# A helical minibinder against a Timeless N-terminal domain

A single tryptophan stands out on the surface considered here, set among helices with an aspartate nearby and a stretch of leucines, valines and isoleucines alongside. The target is a Timeless N-terminal domain-containing protein from Neoptera, and the binder is a 68-residue design with two helices joined by a loop. All structures and binding outcomes are computational estimates, and none has been measured.

Target sequence: MSSMLSAELAATCSALGYFDSKAKKYFADSNTLEAVKDLIRYLRRDDSSHAIRRELGESMVLQTDLLPLLKCYWEETDLFDVLLRLIVNLTTPALILFDEEVPTDKTARNHYLQMEEHLQSYKEAFVDDDVWAVLSTKLSQILEIVNLLFFYSSAAD

Starting binder: MSEEELRKIYGFDEYMVVLILHLIEEFARDAIENGRPLSERTQEAIRRAEYFIEAYERVKEEERRRRR

A model of the two together, with the target as the first chain:
Amino acid sequence: MSSMLSAELAATCSALGYFDSKAKKYFADSNTLEAVKDLIRYLRRDDSSHAIRRELGESMVLQTDLLPLLKCYWEETDLFDVLLRLIVNLTTPALILFDEEVPTDKTARNHYLQMEEHLQSYKEAFVDDDVWAVLSTKLSQILEIVNLLFFYSSAAD
Amino acid sequence: MSEEELRKIYGFDEYMVVLILHLIEEFARDAIENGRPLSERTQEAIRRAEYFIEAYERVKEEERRRRR
């Protein structure tokens, strides 16, 4: 991966926000929403997606920024939507996401094996009741809508 | 109030359901099945979510049948 792309990724990740150790809280930045969108665009690049996923895995951006953002800012609907999209894209192995076969090329196979290591780290990151409290709250809002749809459908009978 | 307005107010999006279900299957179930320390409250919330996603699918299936 070129040094220019690596610098662009680092700048984009820096725009996500920061953790304040004194307040023990993650603070978003004015550019957070655009940074999340930019990361999604980077992950969709065909020619560099594997290298970008490796770089983001090595940086631990999921653990240090994205999940803290989710936990602190889930009520901001526009941010939650793109953040959820980014988290799912980042944590889905590129092999599955792009319907690829296990590589036989040595370099590509090494990238695949490194992605396996990141997946295990992501599994550890999701052992977090606060993350699931946020996601279950959002699903409860969906339940409210579904129950309203059932009500309207029944009333029409 | 229209369905579109309810979806906007509550942040409901069919795609969001798919994304959250993906996270449940990939990460929550893995943690539970491997004895990882997710609380019983979290496990119950996930089971309820899966039940309600099934209810959502039933509503969508009924809508398709009515339009035929």

Each round modifies the parent, meaning the best design so far. Substitutions are always in the binder.

## Round 1: F27I

Phe27, in the binder's first helix, lies against the target's Thr91, Tyr122, Lys123, Phe126 and Trp132. With isoleucine there, the design is expected to be a much weaker binder, and the parent stays. No reliable pose emerges. A short, branched side chain probably cannot span this partly aromatic pocket.

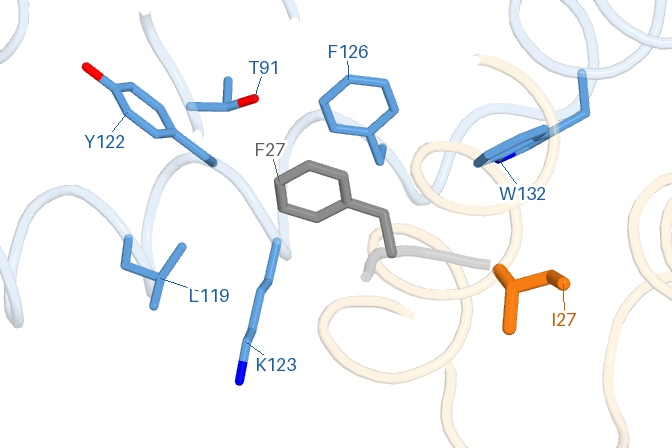
F27I overlaid on the parent's pose near Tyr122, Phe126 and Trp132, with the old side chain gray, the new one orange and target residues blue. Throughout, dashed lines are the polar contacts of just the one model drawn; only those that persist from model to model count as bonds in the text.

## Round 2: R41A

Arg41, early in the binder's second helix, has no lasting contact with the target. Alanine is predicted to boost binding, and this variant becomes the parent. Ala41 makes no steady contact either, and binder Leu6 leaves target Leu148. The contacts do not explain the gain, though alanine may favor the helix.

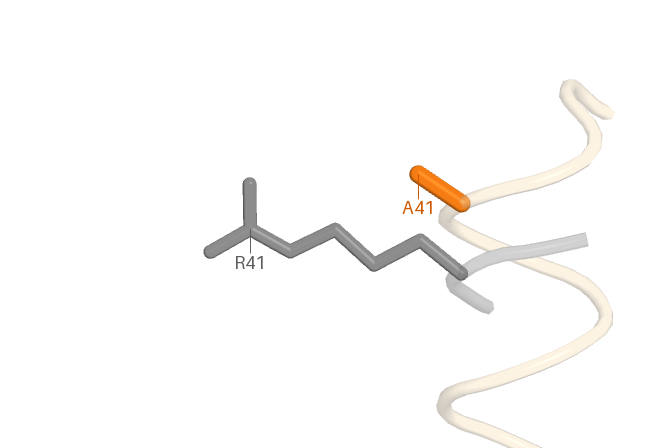
R41A, with no target residue near enough to draw.

## Round 3: Y51E

Tyr51, also in the second helix, has no regular partner on the target. Glutamate leaves predicted binding essentially unchanged and is not kept. It grazes target Leu143. The binder's loop loses contact with target Val127, while binder Ile20, Ala41 and Ala45 gain contacts, perhaps in compensation.

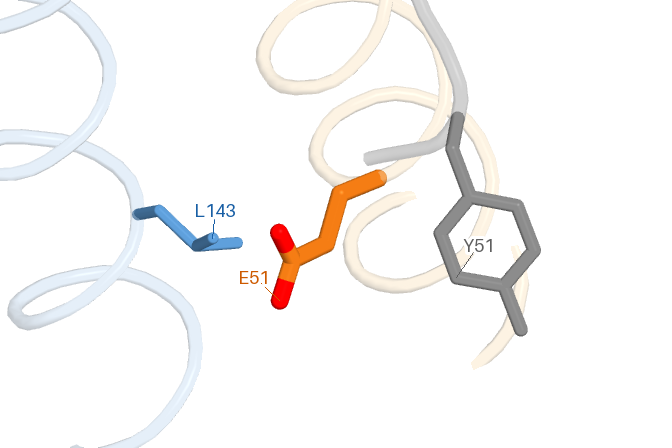
Y51E beside target Leu143.

## Round 4: T42L

In the second helix, Thr42 hydrogen-bonds to target Asp129 and rests on Trp132. The leucine variant ranks far lower and is discarded. Its placement is uncertain, plausibly because leucine removes the hydroxyl and adds bulk beside the aspartate.

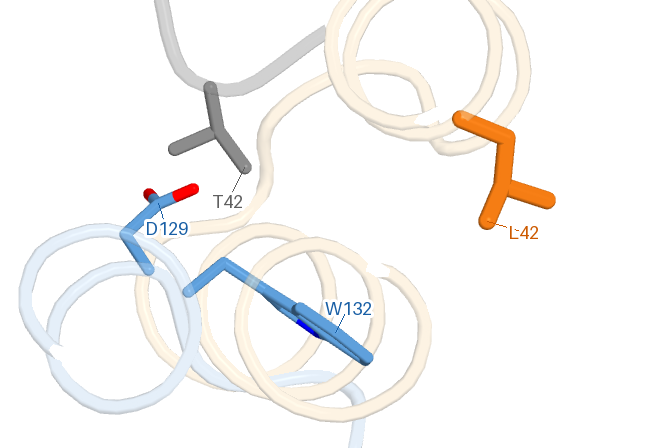
T42L overlaid on the parent's pose near target Asp129 and Trp132.

## Round 5: F27I

The substitution at Phe27, whose ring meets target Tyr122, Phe126 and Trp132, is repeated with Ala41 present. The variant is predicted to bind far more weakly and is dropped. Again no dependable pose appears, so Ala41 does not seem to make up for the ring.

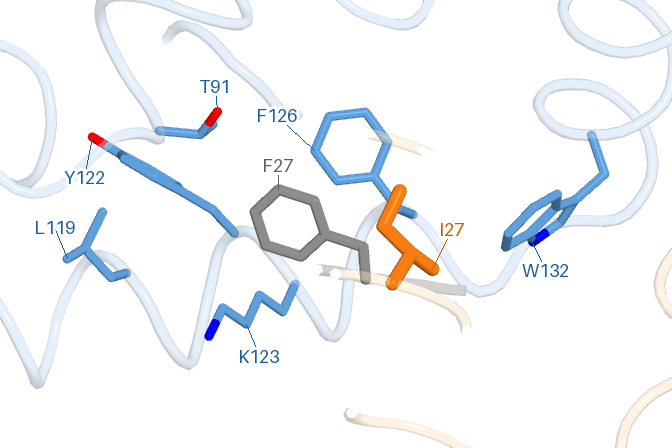
F27I among target Thr91, Tyr122, Lys123, Phe126 and Trp132.

## Round 6: F52D

Phe52, in the second helix, leans on target Leu143. With aspartate, predicted binding is improved, and the substitution is carried forward.

Asp52 still touches Leu143. Binder Leu23 gains target Leu135, and binder Ala45 gains Trp132 and a backbone hydrogen bond to Ser136. Some contacts lapse, including that of binder Phe27 with Trp132. Since aspartate is a poor match for leucine, the benefit may come from the helices settling differently.

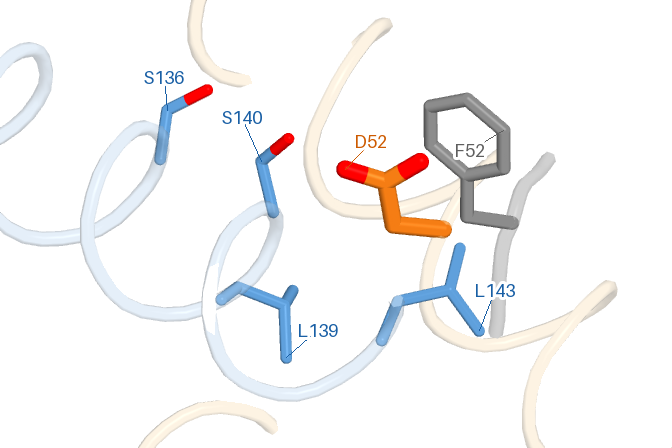
F52D near target Ser136, Leu139, Ser140 and Leu143.

## Round 7: Y51E

Tyr51, still without a steady target contact, is replaced again, now next to the binder's Asp52. This is predicted to diminish binding, so tyrosine stays. Glu51 finds no partner, and the recently gained contacts with target Leu135 and Ser136 disappear. Repulsion between adjacent acids could explain why a previously neutral substitution now carries a cost.

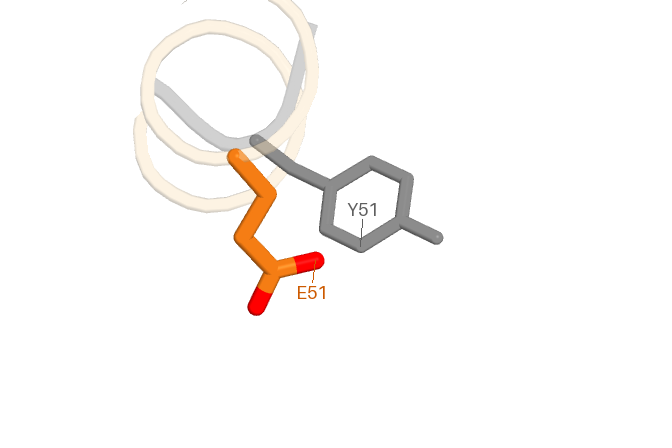
Y51E, with no target residue within drawing range.

## Round 8: D13Y and V59M

Asp13, in the first helix, forms a salt bridge with target Arg85 but also sits near the like charge of Asp81. Val59, in the second, contacts target Val146 and Phe150. The double variant is expected to be a stronger binder and becomes the parent.

Tyr13 lies on target Ile142 and Ile145, while Met59 only brushes Asn147. Binder Tyr10 shifts from target Ile145 to Val146 and Leu149. Relieving repulsion and covering nonpolar surface may both help, but neither substitution is tested alone.

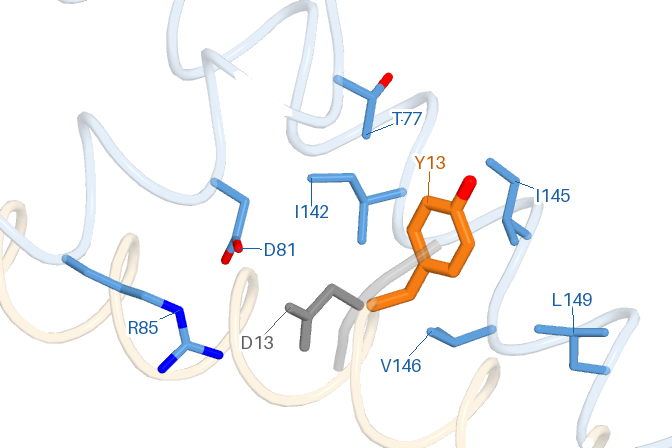
D13Y with target Asp81, Arg85, Ile142 and Ile145.

## Round 9: L6V

Leu6, near the start of the first helix, touches target Leu149 and Ser153. The valine variant ranks about level, and leucine remains. Val6 keeps only Ser153, but new contacts elsewhere, such as binder Arg64 with target Phe150, may offset the shorter reach.

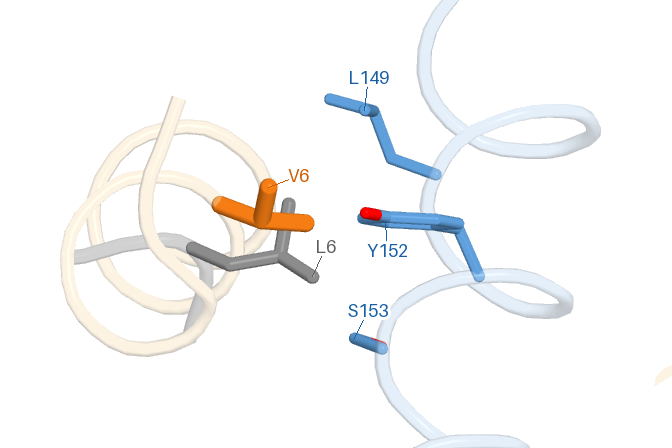
L6V near target Leu149, Tyr152 and Ser153.

## Round 10: L23I

Midway along the first helix, Leu23 nestles against target Val88 and Phe126. Isoleucine makes no appreciable difference to predicted binding and is not adopted. It retains both partners and reaches Trp132, suggesting that either aliphatic shape fits.

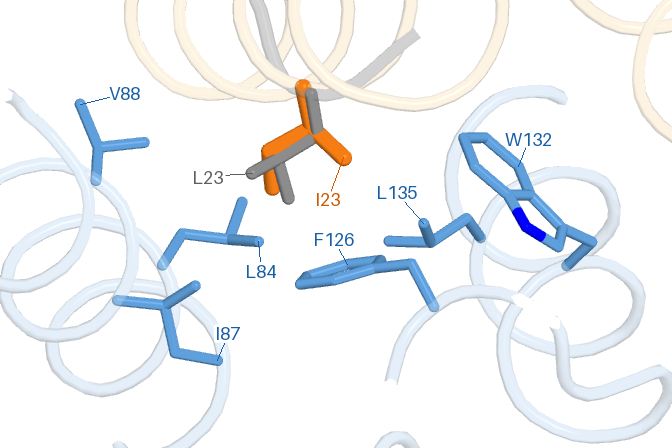
L23I among target Val88, Phe126 and Trp132.

## Round 11: F27I

Phe27, in this parent spanning target Thr91, Tyr122, Lys123, Phe126 and Trp132, is once more exchanged for isoleucine. Predicted binding is reduced, and phenylalanine is retained.

This time a pose is available. Ile27 holds Phe126 and Trp132 but loses the other partners, consistent with an underfilled pocket. A new salt bridge from binder Glu26 to target Lys123 apparently cannot compensate.

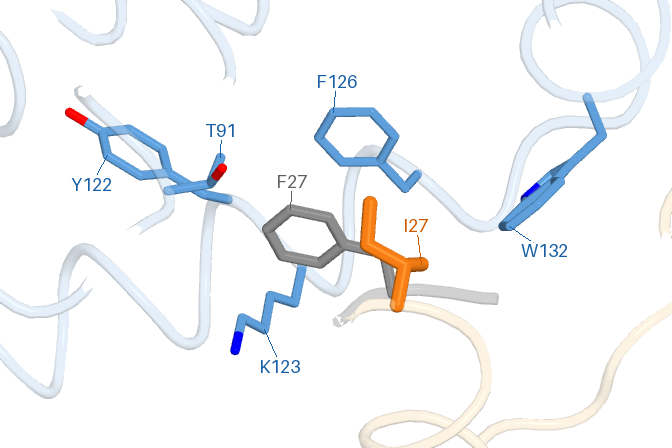
F27I with target Thr91, Tyr122, Lys123, Phe126 and Trp132.

## Round 12: T42L

Thr42, still hydrogen-bonded to target Asp129 and touching Trp132, is replaced in the current parent. The design is predicted to bind much more weakly and is set aside. It again lacks a credible pose, which suggests that the need for a small polar residue persists.

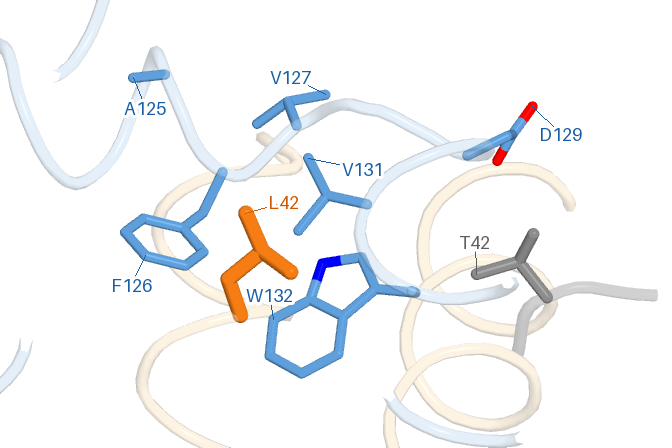
T42L overlaid on the parent's pose near target Val127, Asp129 and Trp132.

## Round 13: F12D

Phe12, in the first helix, rests on target Thr77 and Asp81. With aspartate, predicted binding is about the same, and the parent stands. Asp12 has no steady contact, so the ring probably contributes little on this polar patch.

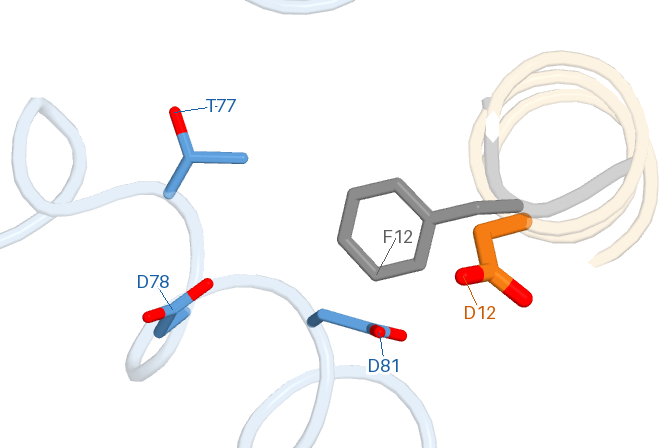
F12D near target Thr77, Asp78 and Asp81.

## Round 14: I46Y

Ile46, in the second helix, presses against target Trp132. Tyrosine is predicted to diminish binding sharply and is rejected. Tyr46 makes no lasting target contact, and binder Leu38 also loses Trp132. The larger ring likely disturbs the close fit around the tryptophan.

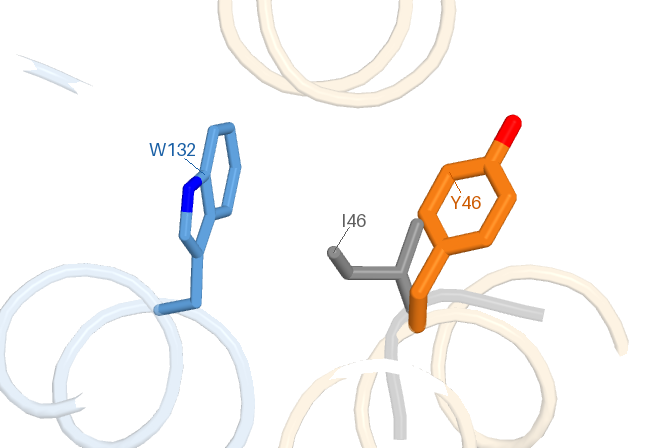
I46Y beside target Trp132.

## Round 15: M16R and T42F

Met16, in the first helix, reaches target Thr77, Phe80, Asp81, Leu84 and Ile142, while Thr42 engages Asp129 and Trp132. The double variant ranks far lower and goes no further. No pose can be trusted. Arginine may bring charge into a largely nonpolar pocket, and phenylalanine lacks threonine's hydroxyl, but their effects cannot be separated.

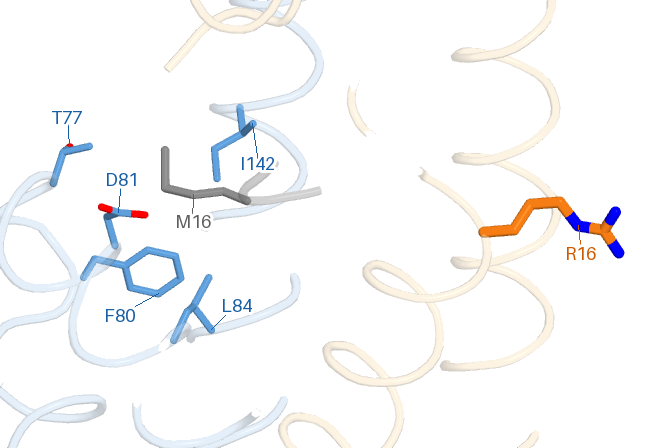
M16R overlaid on the parent's pose near target Phe80, Asp81, Leu84 and Ile142.

## Round 16: S39I

Ser39, in the binder's loop, hydrogen-bonds to target Asp129 through both backbone and side chain. The isoleucine variant is expected to be a far weaker binder, so serine stays. The complex is not reliably modelled. Isoleucine lacks the hydroxyl, and its bulk may also obstruct the backbone bond.

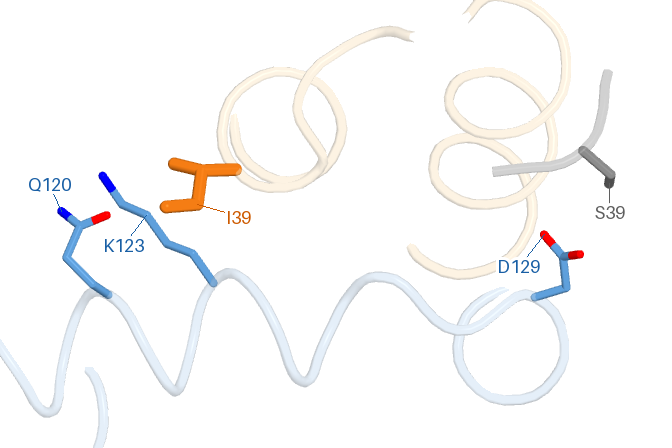
S39I overlaid on the parent's pose near target Gln120, Lys123 and Asp129.

## Round 17: M59Q

Met59, in the second helix, just reaches target Asn147. Predicted binding is effectively unchanged with glutamine, which is not retained. Gln59 makes the same glancing contact, suggesting that methionine itself is not essential here.

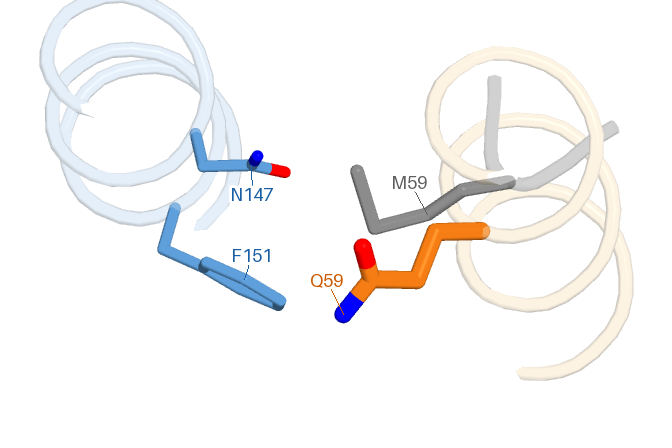
M59Q near target Asn147 and Phe151.

## What the target wants

The best design carries D13Y, R41A, F52D and V59M. It ranks far higher than the start, with a confidently predicted interface.

Final binder: MSEEELRKIYGFYEYMVVLILHLIEEFARDAIENGRPLSEATQEAIRRAEYDIEAYERMKEEERRRRR

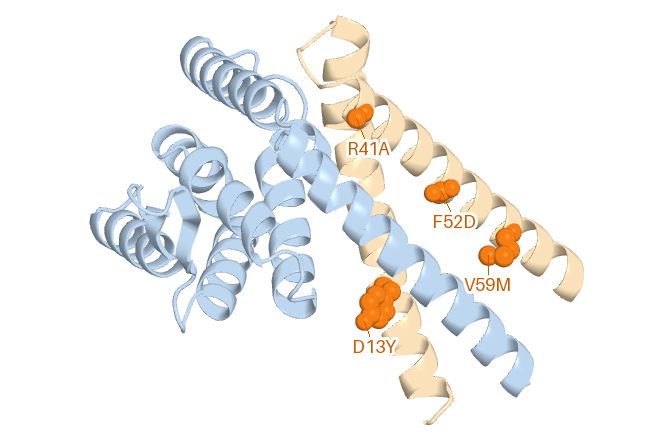
The final complex, with the target pale blue, the binder pale orange and side chains that differ from the start as orange spheres.

The predictions favor a close fit around target Trp132, with the aromatic Phe27 reaching across to Tyr122 and a compact aliphatic residue at binder position 46. Beside it, target Asp129 is best served by the small hydroxyl-bearing Ser39 and Thr42.

Along the first helix, the binder's Met16, Leu19, Ile20 and Leu23 cover the nonpolar stretch formed by target Phe80, Leu84, Val88 and Leu139. Tyr13 extends that cover to Ile142 and Ile145, although its benefit is seen only together with V59M. Ala41 and Asp52 are favored, probably for indirect reasons, while binder positions 6, 12, 23 and 59 tolerate the alternatives tried.

The predictions argue against shrinking Phe27 to isoleucine, enlarging Ile46 to tyrosine, placing glutamate at 51 beside Asp52, or giving positions 39 and 42 bulky nonpolar side chains.